Reshaping a minibinder against a LuxR-related regulator

The surface this binder covered was a largely hydrophobic stretch of helices, bordered by charged side chains, on a LuxR C-terminal-related transcriptional regulator from Klebsiella variicola. Every structure here was computed, and every effect was read from a model's assessment of the interface rather than measured.

The target sequence: MKAVSFFTKDDLFSESIVNFLKANEIHAVQYNIEKASVGSFETNEELIVVNLCSRFKYSLFAILSLNSMASKIKKRVIFICTSEIQSFYYEVVDVNDFYFLLVDKKYTHPEVKDLFYGHNIKRKANKRLTKRECLIFMMVIYGASITNVSKSMGVDYKTISTHVRNSCYKLNENNIRCIHKKLHFY

The starting binder, 68 residues long: MDDDDEDDEGMSPEQKAFLRLMRYAKKPIDAKEEGKKYKFTPEEEKDIDKLLKQLNISKYDFLYFIKN

A model of the two together, with the target as the first chain:
């Protein structure tokens, strides 16, 4: 039985994930994602699973910290999210060495084994946002108006509006409020 | 405080706190791009600590994000 470090909020959804993993012969050692730090991934387990479905605002900040460590971590990292969140995540972070367990996809037992233990699939990384761009994006997705973000960050609002439009297009959404709902901010 | 009034379209206290925290994060990030260092004042540090506690965000992760 393979063990994984499972970074999650302690709720009923996390318990369902633990049971799903157990049914696939994977033992989850739970860690509180809200207390996660860059040193948290130096656990005894060789695999890391991060639940992005809990509360994205806390998960996104933890993931940005994790992404800053990504080149230093030699462990396989698997994010639990929807396909829409996966697409959004590609926009804000470099996920070249990360994998996804999609809650809106049905998996066979061999597919789960391949996800956790399979050979690496070479993927092209999306462009990574700068820290300034990441701040703008986080402020916008947390519900700030483009005007407020422009004032707060000193960035031309047309530039912010273009970035928002590109993100909405990539996530197949018409506006930022729809993205906010998909990321479980309210 | 006028900004909060104009942007209060269903934003929760947690969303407002997060935006305020990100405005603090901007200061050292902007300074670093200009080749400068920014040190938070004691009053800024008190407010940041309050926001981090409200948002349940690790101070270590916040400072690491700014630095790296």

The binder's F18, L19, M22 and F65 lay over the target's F61, L135, M138, M139 and Y142, while its D30 and E33 paired with the target's R132. Each trial made several substitutions in the parent, meaning the best design up to that point. Substitutions always name binder residues.

Trial 1 made F18->K, L19->F and Y64->R, and the predicted association with the target seemed to deteriorate. F18 had rested on the target's M138 and Y142, L19 on M139 and A144, and Y64 on V38, S68 and M69. The variant could not be placed reliably, but putting charges against largely nonpolar surface was a plausible cost.

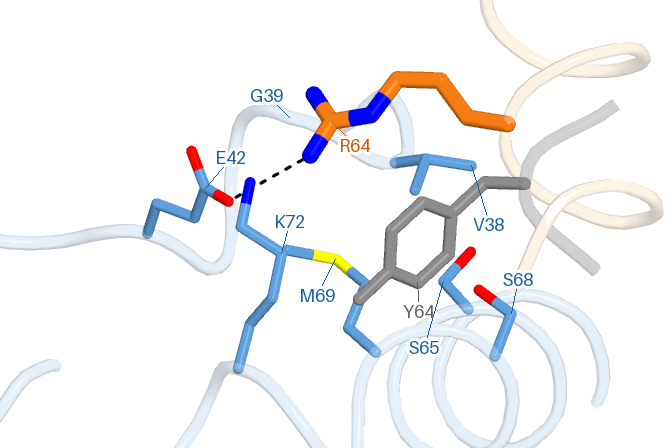
Y64->R near the target's V38, S68 and M69, with the old side chain gray, the new one orange and target residues blue. Here and below, any dashes link polar atoms that lie close in one sampled model; the text goes by what most predictions agree on, which may be fewer bonds.

According to the prediction, trial 2, with G10->E, D30->P, N56->Q and N68->K, made the binder worse at holding the target. Its position became uncertain. Proline could not keep D30's salt bridge to the target's R132, and may also have distorted the binder's second helix. The starting design remained the parent.

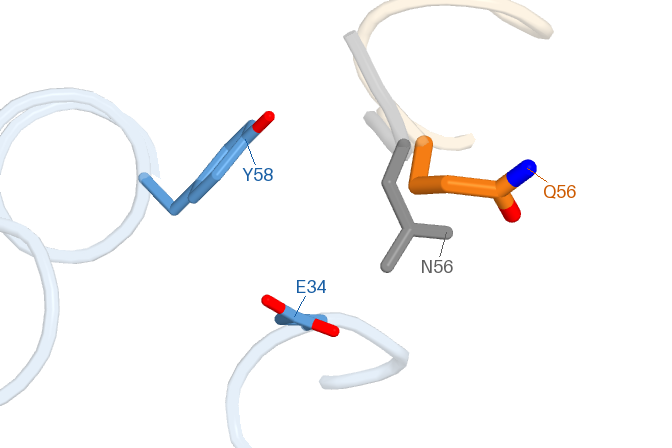
N56->Q beside the target's E34 and Y58, with the variant laid onto the parent's pose.

Trial 3 combined I57->F, F62->V and F65->V: a probable impairment in the model. No dependable arrangement emerged. The binder's F65 had reached the target's F61, L64, L135 and M138, and a small valine would presumably leave much of that patch bare. I57 and F62 also bordered the target's F61, so the blame could not be divided.

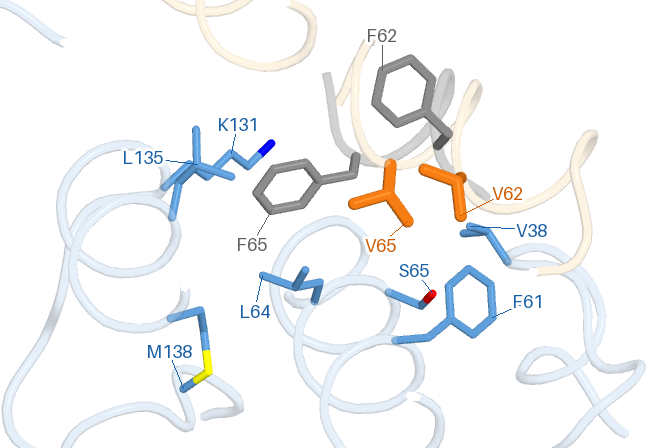
F65->V and F62->V near the target's F61, L64, L135 and M138.

With D7->N, R23->Y, A25->S and S58->G in trial 4, the modelled association appeared to weaken. Of these, only R23 had made firm contact, packing against and hydrogen bonding to the target's S152. Losing that arginine may have mattered, though the variant's placement was too uncertain to tell.

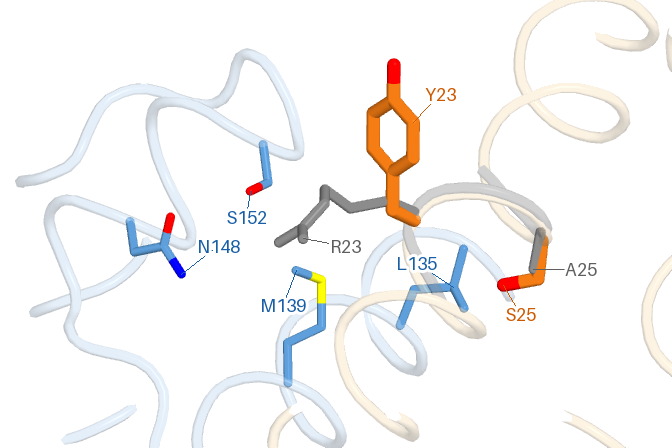
R23->Y and A25->S near the target's S152 and L135, with the variant laid onto the parent's pose.

In trial 5, S12->T, L55->A and F65->M left the binder less able to hold the target, by prediction. Again there was no trustworthy pose. L55 had bonded to the target's Y58 through its backbone, which alanine could also offer. Methionine kept position 65 hydrophobic, but perhaps could not replace the broad face of a ring.

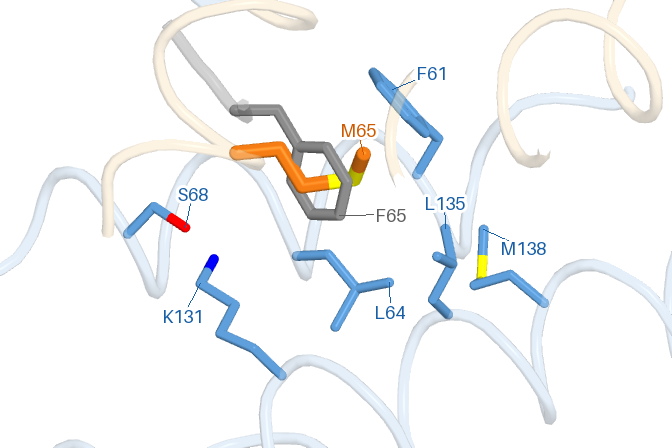
F65->M among the target's F61, L64, L135 and M138.

Trial 6 brought G10->A, F18->Q, R23->K and N56->I, and the computed verdict was a likely setback. The model could not settle the binder on the target. Glutamine put a polar group where F18 had covered the target's M138 and Y142, and lysine may have been a poor stand-in for R23 at S152.

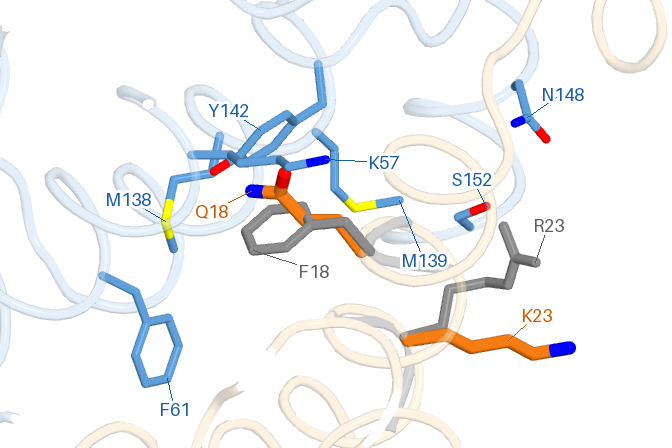
F18->Q and R23->K near the target's M138, Y142 and S152, with the variant laid onto the parent's pose.

With F18->Y, L19->F and D30->Q in trial 7, the predicted association seemed to decline. The binding geometry was unresolved. A ring at position 19 may have crowded the target's M139 and A144, and neutral glutamine gave up the charge pairing with R132. The parent was still the starting design.

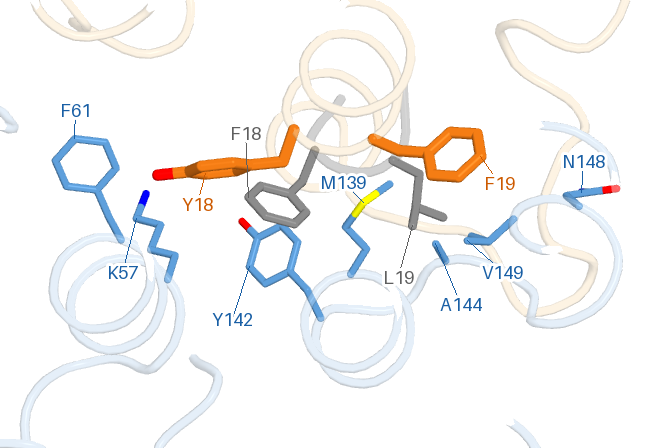
L19->F and F18->Y near the target's M139, Y142 and A144.

According to the prediction, trial 8, with E6->I, D7->A and D61->Y, made the binder far better at holding the target. The binder's D61 had touched only the target's F61. Tyrosine kept that contact, extended to I33, E34, A36, A62, S65 and L66, and hydrogen bonded to the backbone of I33, while its own backbone bonded to S65. The binder shifted, bringing its F18 onto the target's Y58 and giving up the hydrogen bonds from its Q15 and K26. Neither I6 nor A7 made lasting contact, so the likeliest explanation was that a ring suited this mostly nonpolar pocket better than a carboxylate. All three substitutions were carried forward.

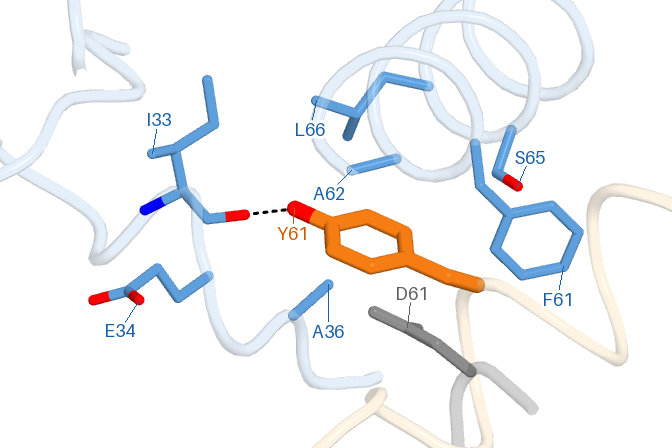
D61->Y among the target's I33, A36, F61, A62, S65 and L66.

Trial 9 added A17->E, L19->M and Q54->R: a probable improvement, as modelled. Methionine stayed on the target's M139 and traded G143 for A144, perhaps helped by its flexibility. E17 and R54 stayed clear of the target. Elsewhere, the backbones of the binder's A7 and E9 bonded to the target's N148, and A7 met K151. No single substitution could be credited, and this variant became the parent.

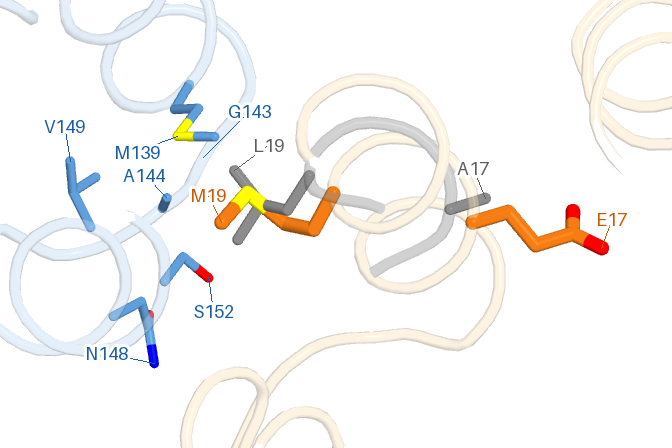
L19->M and A17->E, shown with the target's M139, G143 and A144.

With Y61->A, Y64->E and K67->S in trial 10, the computed association seemed to deteriorate sharply. Alanine touched only the target's S65, abandoning the rest of the pocket and the bond to I33. Glutamate at position 64 left the target's S65 and M69 for S68. Both changes stripped away hydrophobic cover, which probably explained the loss.

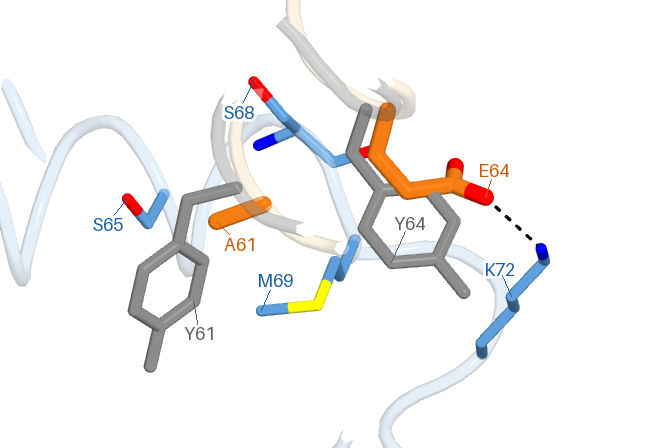
Y61->A and Y64->E near the target's S65, S68 and M69, with the parent laid onto the new pose.

Trial 11, with D8->E, F18->Y, K26->E and Y64->W, was predicted to make the binder much worse at holding the target. Y18 kept its packing and added a bond to the target's M138 backbone. E26 removed a positive charge from beside the target's R132, but lost M153, and W64 exchanged S65 for S68. The binder's bonds to N148 and S152 also disappeared. Those losses apparently outweighed the attractive local changes.

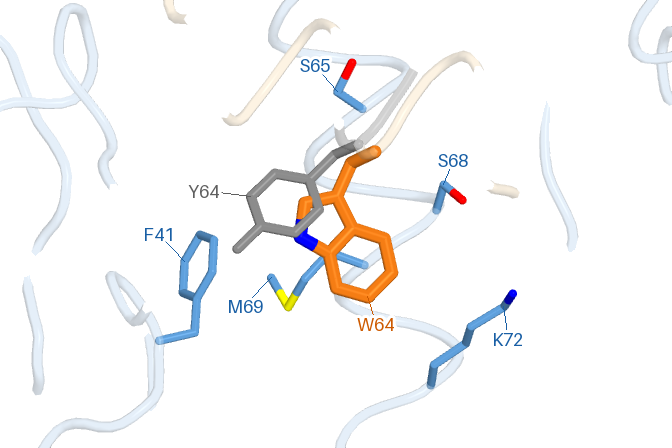
Y64->W near the target's S65, S68 and M69.

Trial 12 tried I6->D, Y61->F and Y64->T: a likely impairment, according to the model. Phenylalanine filled most of the pocket, but without a hydroxyl it lost the bond to the target's I33, along with contact at A36. T64 kept only the target's M69, and D6 merely grazed K151. The drop was milder than in trial 10, consistent with the ring doing much of the work at position 61.

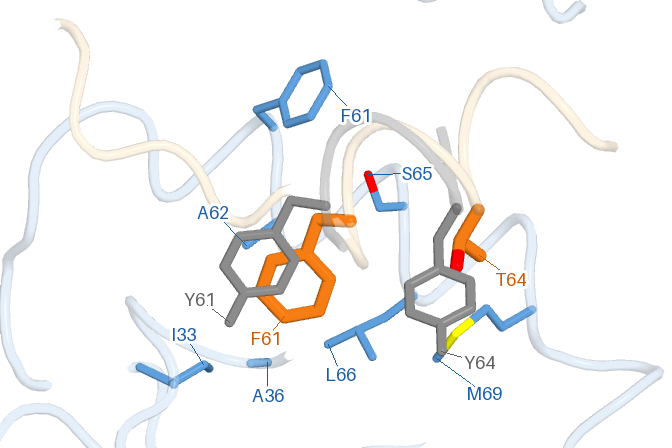
Y61->F and Y64->T near the target's I33, A36, S65 and M69.

With A7->D, M22->F, Y64->F and F65->I in trial 13, the predicted association fell steeply. The variant had no credible placement. The binder's M22 and F65 had both packed against the target's F61 and L135, so enlarging one while shrinking the other may have spoiled their shared fit.

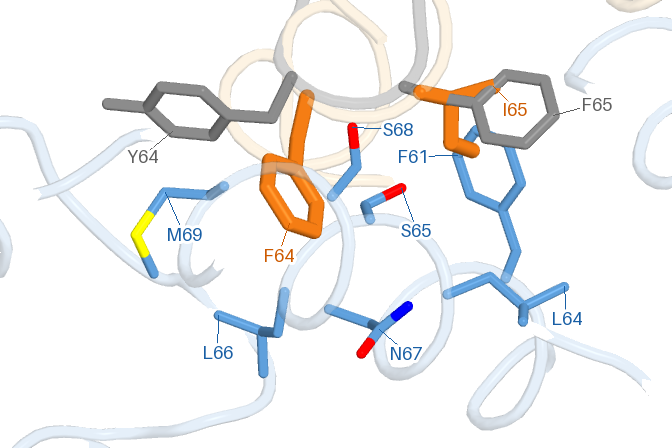
F65->I and Y64->F near the target's F61, L64, S65 and M69, with the variant laid onto the parent's pose.

By prediction, trial 14, with I6->E, A7->D, D8->F and Y61->A, left the binder far less able to hold the target. Alanine at position 61 again retained only the target's S65, and the binder moved. Positions 6 and 7 also let go of the target's K151, despite their new negative charges. The emptied pocket, shared with trial 10, was the leading suspect. The trial 9 design remained the parent.

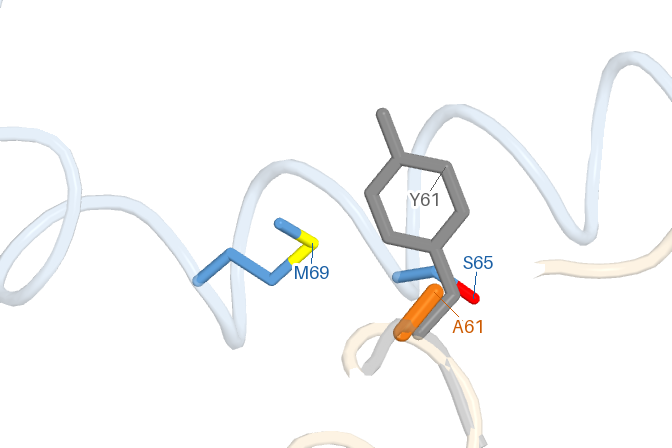
Y61->A near the target's S65 and M69, with the parent laid onto the new pose.

Trial 15 introduced M11->L, L55->M, Y64->L and K67->S: a probable gain in the model. The binder's L64 held the target's S65 and M69 as tyrosine had, suggesting that no ring was needed there. M55 stayed on the target's Y58, and L11 kept N148 but lost A144. S67 removed a positive charge near the target's K72, which may have helped, though the contacts offered no clear explanation. All four substitutions were kept.

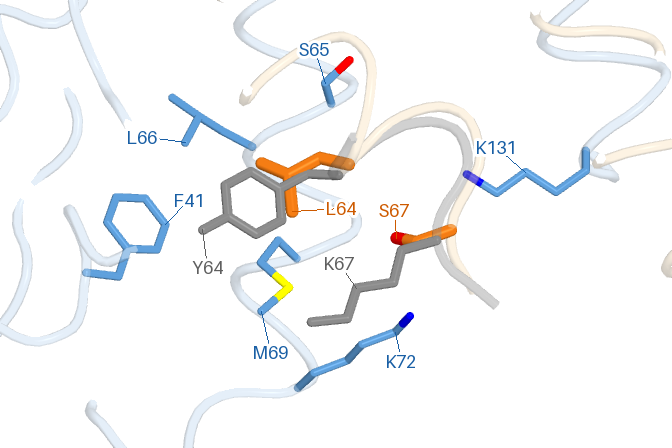
Y64->L and K67->S near the target's S65, M69, K72 and K131.

With I6->V, E33->D and F65->R in trial 16, the modelled association seemed to deteriorate greatly. V6 still touched the target's K151, and D33 kept the salt bridge to R132. Arginine, however, lost all of F65's contacts with the target's F61, C134, L135, M138 and K131. The binder shifted, and its F18, M22 and M55 lost packing too. A charge at this hydrophobic center was the most plausible cause.

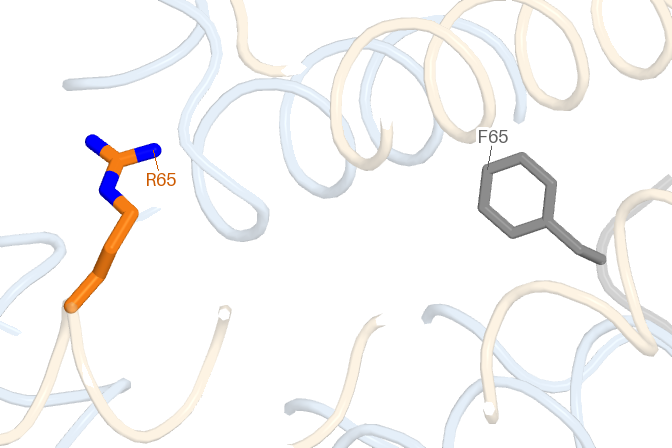
F65->R, with the parent laid onto the new pose and no target residue close enough to be drawn.

The best design overall came from trial 15 and carried the substitutions of trials 8, 9 and 15. It was predicted to bind far better than the start, with a confidently modelled interface.

Its sequence: MDDDDIADEGLSPEQKEFMRLMRYAKKPIDAKEEGKKYKFTPEEEKDIDKLLKRMNISKYYFLLFISN

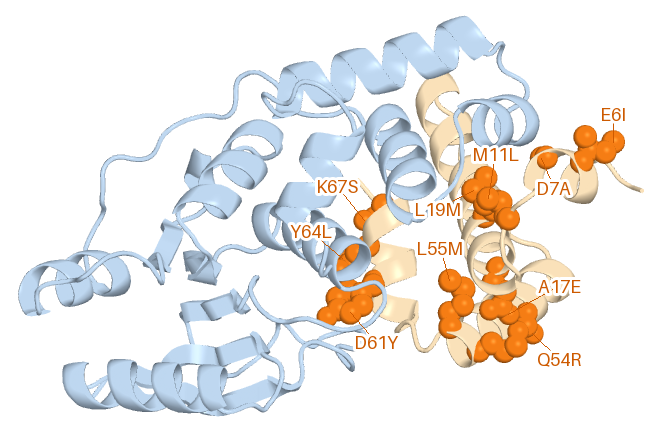
The final complex, with the target pale blue, the binder pale orange and side chains that differ from the start as orange spheres.

So what did this target want? Since substitutions always came in groups, the lessons were inferences. The predictions favored tyrosine at binder position 61, its ring in the pocket by the target's A62, S65 and L66 and its hydroxyl reaching I33. They favored phenylalanine at 65 and methionine at 22 over the target's F61 and L135, phenylalanine at 18 against M138 and Y142, methionine at 19 on M139, and leucine at 64 on M69.

Around that core, the preferred designs kept the binder's D30 and E33 opposite the target's R132, R23 at S152, and backbone bonds from positions 7 and 9 to N148. The predictions argued against shrinking the rings at binder positions 61 and 65, adding bulk at 19 or 22, and placing charges at 18, 64 or 65.